Tuning an antibody against a DUF3081 protein

The starting design is an antibody Fv that lays its third heavy-chain loop, CDR-H3, along a strand of a DUF3081 domain-containing protein from Colwelliaceae. All structures and binding effects here are computed estimates that experiments would have to confirm.

Target sequence: MSTINISHYLYVFNHLLDKGVNREGKRHCGELSVWHDMDGYTCYIGYKDLTMSLYFHNRFAYDYQDESTLKAFMLLIDNTFKKLSVR

Starting design: VH: QVQLVQSGGGLVQPGGSLRVSCAASGFSIFRYMMDWVRQAPGKGFEWVGRSKNKSSTWTTEYAASVRGRFTISRHTSEDLLYLELNTVKTEDTAVYFCARNRKYRQNDDGVLELYKIWGQGTMVTVSS VL: DIQMTQSPSSVSASVGDRVIITCRASQGIRSAVAWYQQKPGRAPRLLIYDASTLQSGVPSRFSGRGSGTEFTLTINSLQPEDFATYYCQQSTGGQITFGGGTKVEIK

Structure prediction before any mutation:
């Protein structure tokens, strides 16, 4: 199982929270959506039927259906991060 | 409005055969791993088997207790799931549930499989 | 196979009581446990997964704890709708096994 770089995920999360289109209490950009709990302690990234949770201390979890969806999500985040971090 | 609606079941003699059906409503089973789980009267649950999704090439898996006797299949439309019980024994008497499998993974690579959506259950009684 | 041993098998309780149900795994399963509620004649309902994570729509009086081999489900201030049978479940190694159940009955 590959270890992810959680700082890339948080970077994408914060960008989408700032720039995404507000729909149904979530911020949307393309197939990604982001939201957080009332306290802001847990951040969520949604992709199709997958939800990623980002917790304190670099902990995270996925709630999903299919391994192919998880792989596609990870690739999409990585590509989005690369786009956003280009000077 | 996502639901699983079951049909079939009933009384069958030892050695006989029976089919239980599970119909998806509000979603297509095409993309989902679908499981069968049974509950003998007054007892807990036993996993029976599963039909894997498209990304796993539609393969099936069975508990050792039923392997070779039970068959899980999907309808060509992939919104119907079947459990065929063959060469049944009295210990196969149970309520049979279909359920949509769901995965949860945490950063330590543990994968939990769990069931958020269940059919209503179908009673199968094996008795002479 | 990983066996899940659940205790007690039944408990008599009154509305407002605190109920604690224990599940023990025969091997370490980290936090990979789920809890279900089942009422007579009904399908189970997922309550808690990953030991302590509350499923959406489940009242906060339900909580879960544990890791490794010992896990608990707690119902704080039991309500009339909580009289049911509760099951733990694990799926480590691709194998799915359930506890034997704990029936919570009205006293």
């Amino acid at each position: 199982m590959s270890t992810i770089n959680i700082s890339h995920y948080l970077y994408v999360f914060n960008h989408l929270l700032d720039k995404g289109v507000n729909r149904e209490g979530k911020r949307h950009c393309g197939e990604l959506s982001v939201w957080h709990d009332m306290d802001g302690y847990t951040c969520y990234i949604g992709y199709k039927d997958l939800t990623m949770s980002l917790y304190f201390h670099n902990r995270f979890a996925y709630d999903y259906q299919d391994e192919s969806t998880l792989k596609a999500f990870m690739l999409l985040i990585d590509n989005t991060f690369k786009k956003l971090s280009v000077r | 409005q996502v639901q699983l609606v079951q049909s079939g079941g009933g009384l069958v003699q030892p050695g006989g055969s029976l089919r239980v059906s599970c119909a998806a409503s509000g979603f297509s089973i095409f993309r989902y791993m679908m499981d069968w789980v049974r509950q003998a009267p007054g007892k807990g649950f036993e996993w029976v088997g599963r039909s894997k999704n498209k990304s796993s090439t539609w393969t099936t898996e069975y508990a050792a207790s039923v392997r070779g006797r039970f068959t899980i299949s999907r309808h060509t439309s992939e919104d119907l799931l079947y459990l065929e019980l063959n060469t049944v024994k009295t210990e196969d008497t149970a309520v049979y549930f279909c359920a949509r499998n769901r995965k949860y993974r945490q950063n330590d690579d543990g994968v939990l499989e769990l069931y958020k959506i269940w059919g209503q259950g179908t009673m199968v009684t094996v008795s002479s | 196979d990983i066996q899940m041993t659940q205790s007690p098998s039944s408990v008599s309780a009154s509305v407002g009581d605190r109920v604690i149900i224990t599940c023990r795994a025969s091997q370490g399963i980290r936090s990979a446990v789920a809890w279900y509620q089942q009422k007579p004649g009904r399908a189970p309902r997922l309550l808690i997964y990953d030991a302590s994570t509350l499923q959406s729509g489940v009242p906060s009086r339900f909580s879960g704890r544990g890791s490794g081999t010992e896990f608990t489900l707690t119902i704080n201030s039991l309500q009339p709708e909580d009289f049911a049978t509760y099951y733990c479940q694990q799926s480590t190694g691709g194998q799915i096994t359930f506890g034997g159940g704990t029936k919570v009955e009205i006293k």

HC and LC mark the antibody's heavy and light chains, numbered sequentially, and residues without a prefix belong to the target. HC Lys103, HC Arg105 and HC Asn107 pair backbone to backbone with Tyr64, Tyr62 and Phe60, respectively. HC Arg102 and HC Lys116 form salt bridges with Asp63, while CDR-H2 hydrogen bonds to Asp66 in the adjoining target loop.

What is the verdict on valine in place of HC Met33, serine in place of HC Asn53, phenylalanine in place of HC Lys103 and glycine in place of HC Asn107? Predicted to be beneficial, making this the running best. HC Phe103 keeps the backbone pairing and extends its packing from Tyr64 to Gln65 and Asp66. HC Ser53 still bonds to Asp66, HC Gly107 retains only the backbone bond to Phe60, and HC Val33 loses a faint touch on Gln65. The broad ring may help, but no mutation can be credited alone.

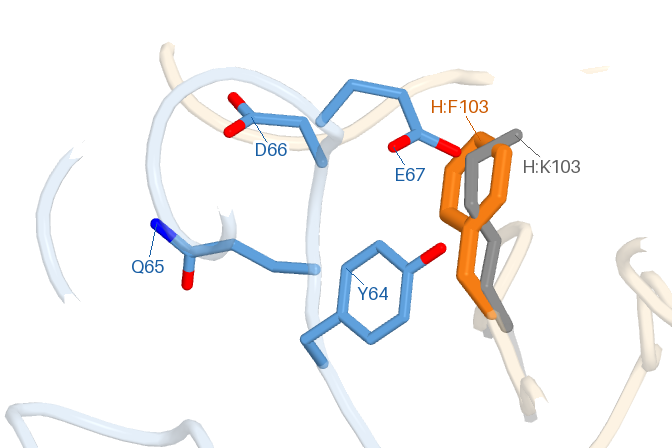
Phenylalanine in place of HC Lys103 near Tyr64, Gln65 and Asp66, with the old side chain gray, the new one orange and target residues blue. These views use one predicted model apiece and draw its polar contacts as dashes; some don't hold up in repeat predictions, and the text doesn't count them.

Does asparagine in place of HC Gln106 weaken or strengthen the association? It strengthens it in the model, and is carried forward. Either residue only grazes Phe60 and Ala61, but HC Arg105 now rests against Tyr64 and HC Phe103 trades Gln65 for Glu67. The shorter side chain may help the loop settle.

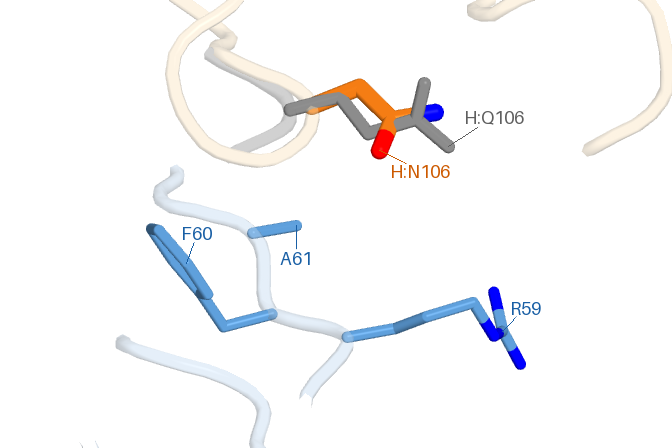
Asparagine in place of HC Gln106, beside Arg59, Phe60 and Ala61.

Is histidine in place of HC Ser53 an upgrade? No, a large predicted downgrade. Serine lightly touches Asp66, and histidine makes no lasting contact. So small a loss hardly explains the result, though the ring may fit poorly in CDR-H2.

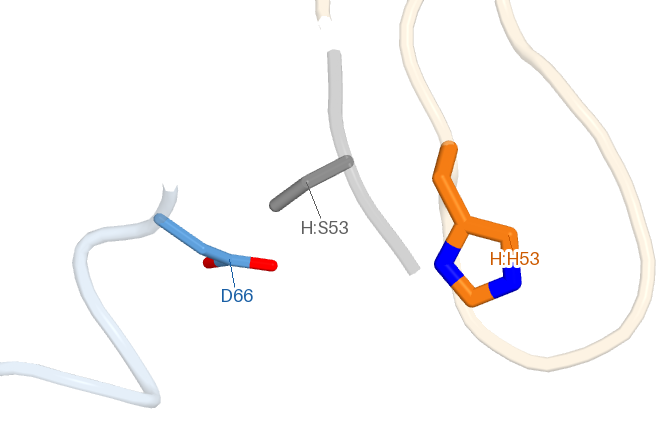
Histidine in place of HC Ser53, near Asp66.

What is the verdict on aspartate in place of HC Ser53, lysine in place of HC Arg102, glutamate in place of HC Asp108 and phenylalanine in place of LC Tyr49? Strongly detrimental, by prediction. HC Asp53 puts negative charge beside Asp66, a likely repulsion. HC Lys102 keeps the Asp63 salt bridge but loses arginine's packing and bond to Asp49, and HC Lys116 loses its bridge. Gains such as a hydrogen bond from HC Glu108 to Thr3 apparently cannot compensate.

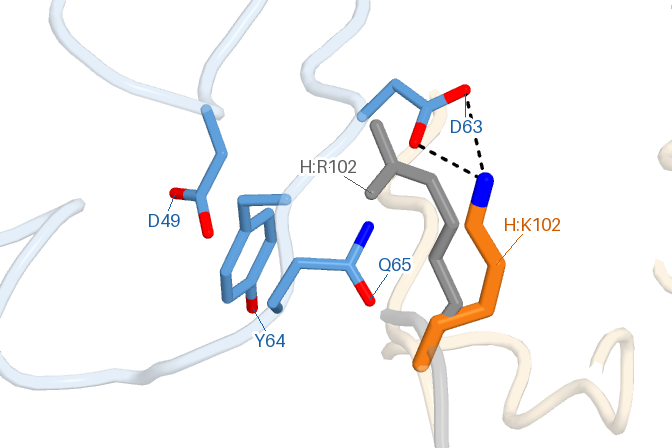
Lysine in place of HC Arg102, near Asp49, Asp63 and Tyr64.

Does binding weaken or strengthen with histidine in place of HC Asn101, leucine in place of HC Arg102, valine in place of HC Gly107 and histidine in place of LC Tyr49? It is expected to weaken greatly. No reliable pose emerges, so contacts cannot explain why, although leucine could not keep arginine's salt bridge to Asp63.

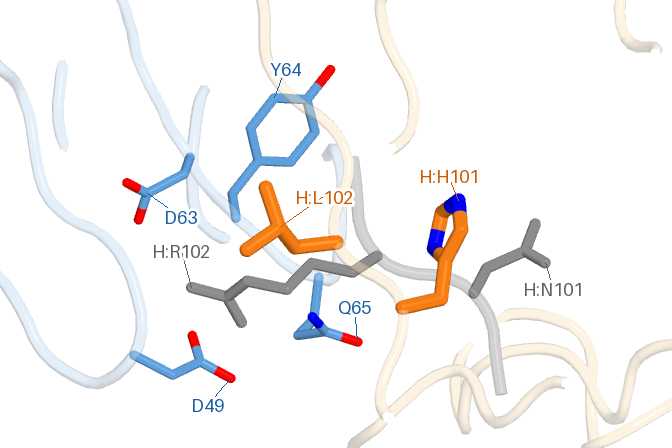
Leucine in place of HC Arg102 and histidine in place of HC Asn101, with Asp49, Asp63 and Gln65.

Is asparagine in place of HC Arg102 an upgrade? No, more of a predicted sidegrade, so arginine stays. Asparagine exchanges the salt bridge for hydrogen bonds to Asp63 and Gln65, while HC Tyr32 picks up Asp49. Neutral polar contacts can apparently stand in for charge here.

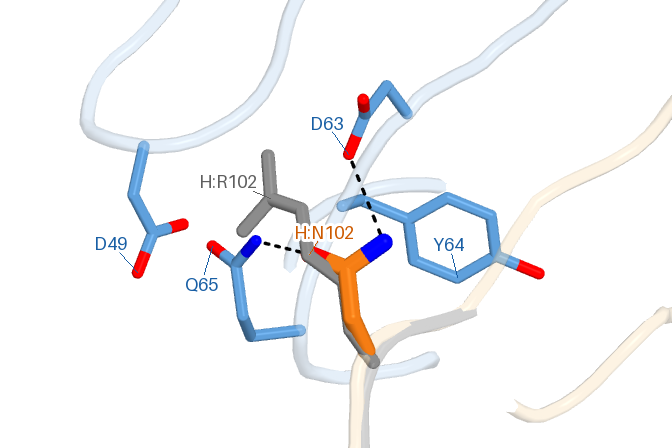
Asparagine in place of HC Arg102, near Asp49, Asp63 and Gln65.

What is the verdict on aspartate in place of HC Arg31 and tyrosine in place of HC Asp108? Beneficial in the model, and both join the running best. Where aspartate only skimmed Met1, Thr3 and Phe60, HC Tyr108 packs against them and hydrogen bonds to the Ile4 backbone. In CDR-H1, HC Asp31 gives up a bond to Thr69. Tyrosine's hold on the target's N-terminus is a plausible cause, though it is not tested alone.

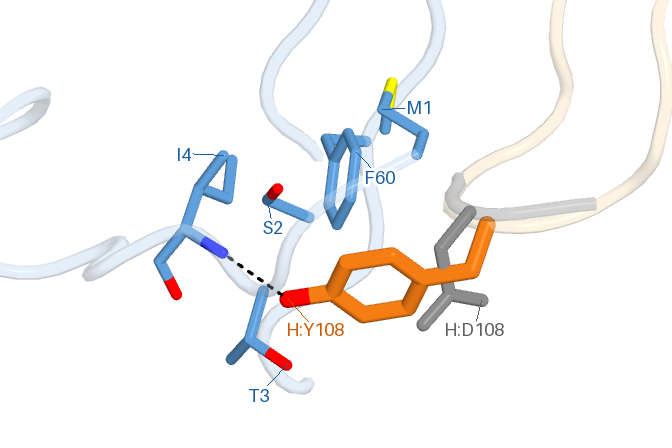
Tyrosine in place of HC Asp108, beside Met1, Thr3, Ile4 and Phe60.

Does the association weaken or strengthen with serine in place of HC Phe103 and tryptophan in place of HC Gly107? It is predicted to weaken sharply. Both backbone bonds survive, but little serine cannot cover Gln65 and Asp66. Tryptophan leans on Arg59 and Phe60 while HC Tyr108 lets go of Met1 and Thr3, suggesting that the bulk displaces its neighbor.

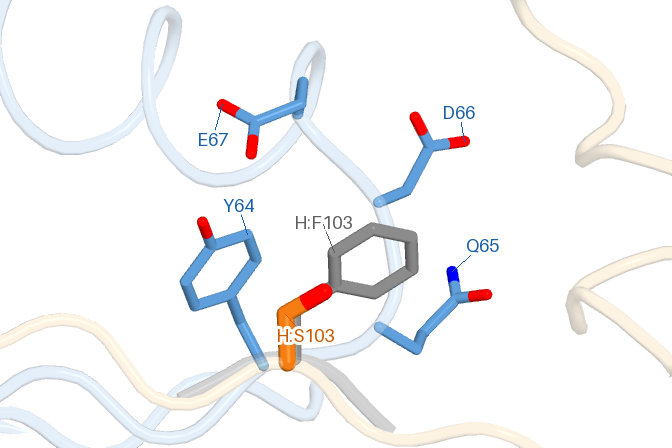
Serine in place of HC Phe103, near Tyr64, Gln65 and Asp66.

Is asparagine in place of HC Gly107, with arginine in place of HC Lys116, an upgrade? No, a computed downgrade. Asparagine adds bonds to the Asn58 and Phe60 backbones, and HC Arg116 keeps the Asp63 bridge, but HC Arg102 loses its packing there. The contacts leave the decline largely unexplained.

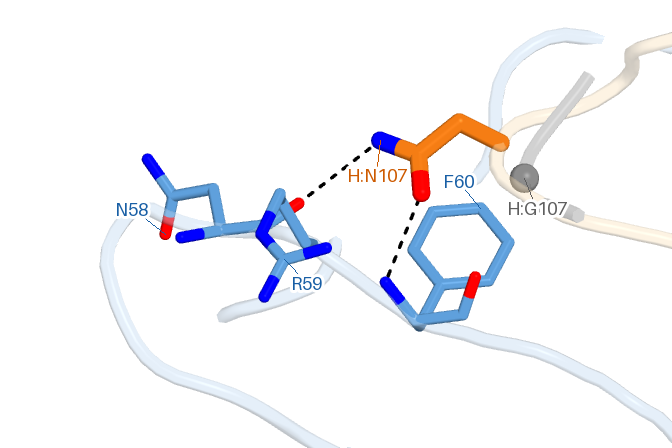
Asparagine in place of HC Gly107, beside Asn58, Arg59 and Phe60.

What is the verdict on leucine in place of HC Phe103? Neutral in the prediction, so phenylalanine stays. Leucine keeps the backbone bond, covers the same residues and also reaches Glu67. A sizeable hydrophobic side chain seems sufficient, aromatic or not.

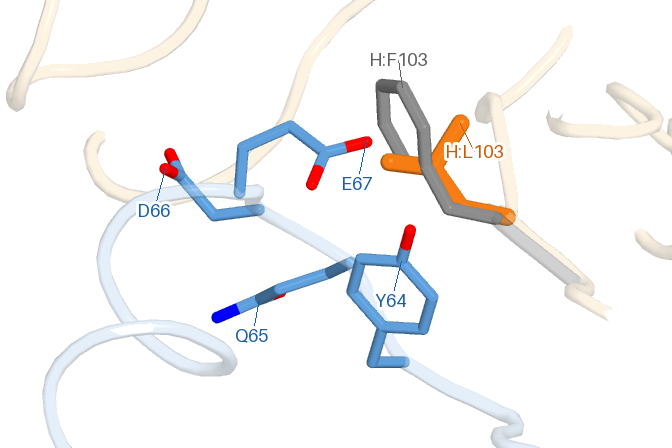
Leucine in place of HC Phe103, alongside Tyr64 through Glu67.

Does binding weaken or strengthen with serine in place of HC Asp31, glutamate in place of HC Ser53, lysine in place of HC Tyr104 and leucine in place of HC Gly107? Modelled binding weakens greatly, with no trustworthy pose. Repulsion between glutamate and Asp66, or loss of tyrosine's packing against Ala61, could contribute.

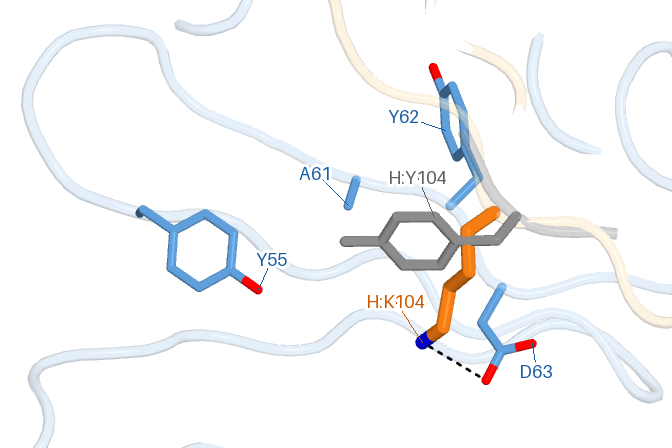
Lysine in place of HC Tyr104, with Tyr55, Ala61 and Asp63.

Is lysine in place of HC Tyr32, with proline in place of HC Gly107, an upgrade? No, a steep predicted downgrade. Lysine forms a salt bridge with Asp49, but HC Arg102 loses its own hold on that residue. Proline has no amide hydrogen to donate, which probably explains why the backbone bond to Phe60 disappears.

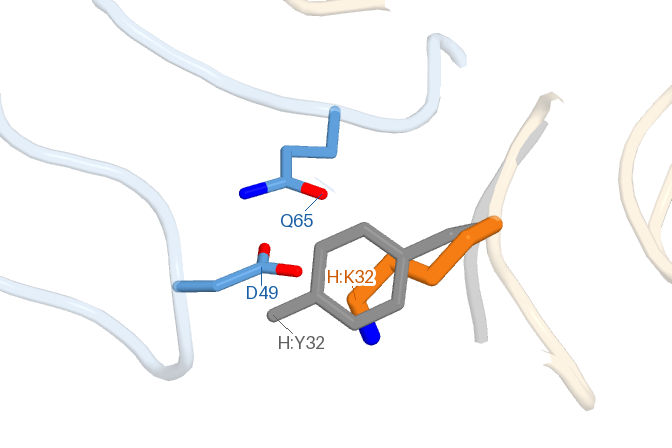
Lysine in place of HC Tyr32, near Asp49 and Gln65.

What is the verdict on proline in place of HC Arg102 and tryptophan in place of HC Arg105? Computed to be highly detrimental. The pose is uncertain, but neither replacement could preserve the arginines' salt bridges to Asp49, Asp63 and Glu67, and proline may distort the loop.

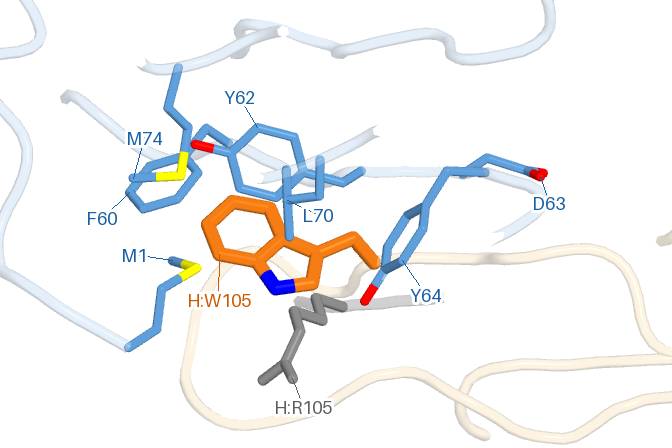
Tryptophan in place of HC Arg105, overlaid on the earlier design's pose near Met1, Tyr62 and Tyr64.

Does aspartate in place of HC Ser56 weaken or strengthen the association? It is predicted to do neither, and serine stays. Neither residue makes steady contact with the target, which probably lets this CDR-H2 position tolerate the charge.

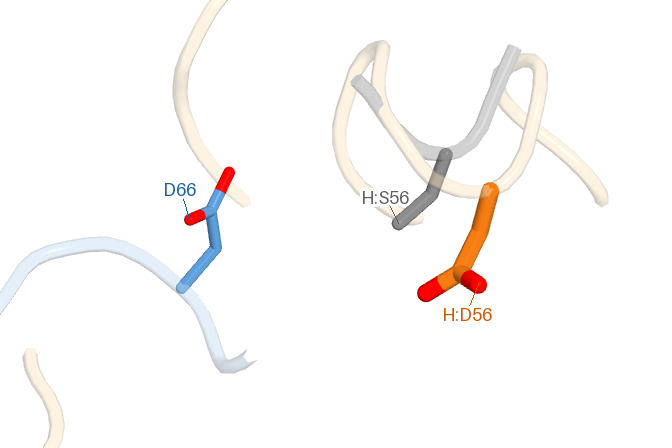
Aspartate in place of HC Ser56, shown with Asp66.

Is it an upgrade to put proline in place of HC Ser56, tyrosine in place of HC Phe103, phenylalanine in place of HC Tyr104 and tyrosine in place of HC Arg105? No, a major downgrade in the model. The swaps between aromatics preserve their contacts, but HC Tyr105 loses the Glu67 salt bridge and the bond to Tyr64. HC Ser55 and HC Gly107 also lose their hydrogen bonds, suggesting that both loops are disturbed.

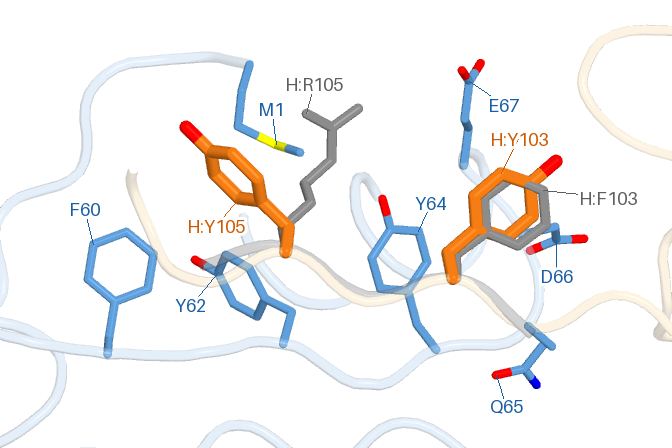
Tyrosines in place of HC Arg105 and HC Phe103, near Tyr62, Tyr64 and Glu67.

What is the verdict on isoleucine in place of HC Tyr104? Severely detrimental to predicted binding. Packing shifts from Ala61 to Asp63, HC Arg105 stops resting on Tyr64, and HC Tyr108 leaves Met1. The flat ring may brace the loop in a way that branched isoleucine cannot.

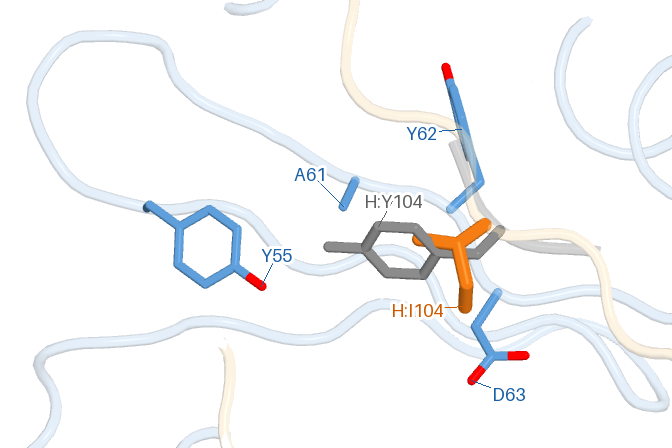
Isoleucine in place of HC Tyr104, near Tyr55, Ala61 and Asp63.

Does the variant with phenylalanine in place of HC Tyr104 and isoleucine in place of HC Gly107 weaken or strengthen binding? It weakens it markedly, by computation. Phenylalanine still covers Ala61, but isoleucine loses the Phe60 backbone bond and HC Tyr108 releases the N-terminus. Crowding by isoleucine seems likely, though the missing hydroxyl could also matter.

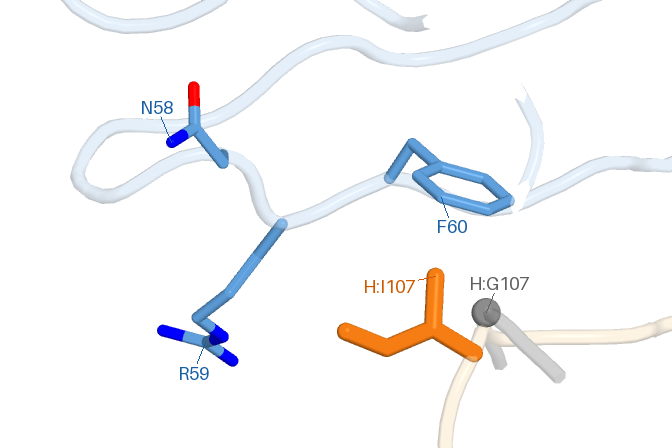
Isoleucine in place of HC Gly107, beside Asn58, Arg59 and Phe60.

Is it an upgrade to put threonine in place of HC Ser55, leucine in place of HC Tyr108 and histidines in place of HC Arg105 and HC Lys116? No, a large expected downgrade. Threonine keeps the bonds to Asp66 and Ser68, but the mostly uncharged histidines lose the bridges to Glu67 and Asp63. Leucine finds no stable contact, and HC Gly107 unpairs from Phe60.

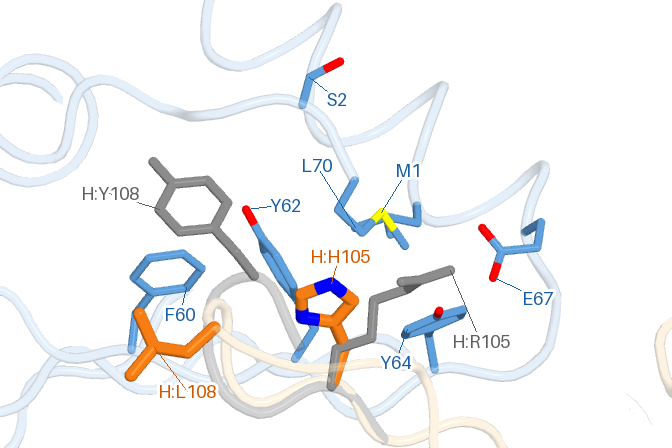
Histidine in place of HC Arg105 and leucine in place of HC Tyr108, near Met1, Phe60, Tyr62 and Glu67.

The best design overall carries HC Asp31, HC Val33, HC Ser53, HC Phe103, HC Asn106, HC Gly107 and HC Tyr108. It is predicted to bind far better than the start, with a confidently modelled interface.

Final design: VH: QVQLVQSGGGLVQPGGSLRVSCAASGFSIFDYVMDWVRQAPGKGFEWVGRSKSKSSTWTTEYAASVRGRFTISRHTSEDLLYLELNTVKTEDTAVYFCARNRFYRNGYDGVLELYKIWGQGTMVTVSS VL: DIQMTQSPSSVSASVGDRVIITCRASQGIRSAVAWYQQKPGRAPRLLIYDASTLQSGVPSRFSGRGSGTEFTLTINSLQPEDFATYYCQQSTGGQITFGGGTKVEIK

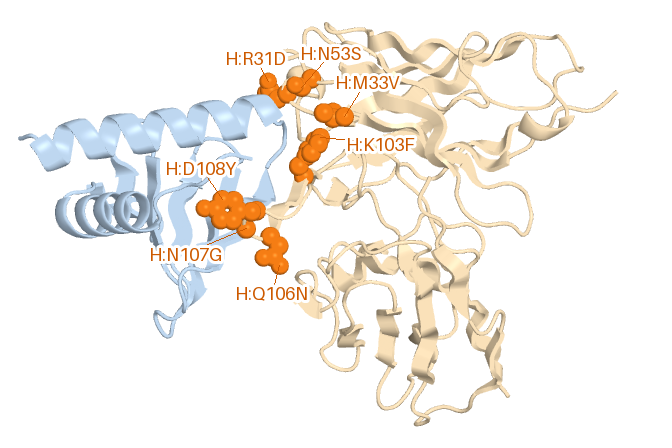
The final complex, with the target pale blue, the binder pale orange and side chains that differ from the start as orange spheres.

The predictions favor a binder that pairs its backbone with Phe60, Tyr62 and Tyr64. Along that strand, they prefer phenylalanine or leucine at HC 103, tyrosine at HC 104, asparagine over glutamine at HC 106 and glycine at HC 107, with tyrosine at HC 108 reaching the target's N-terminus. The target's acidic residues are well met by arginine at HC 105, lysine at HC 116, arginine or asparagine at HC 102, and serines at HC 53 and HC 55.

They disfavor histidine at HC 53 and isoleucine at HC 104, each tested alone. Combined mutations also argue, less directly, against acids facing Asp66, bulk or proline at HC 107, and giving up HC Arg105.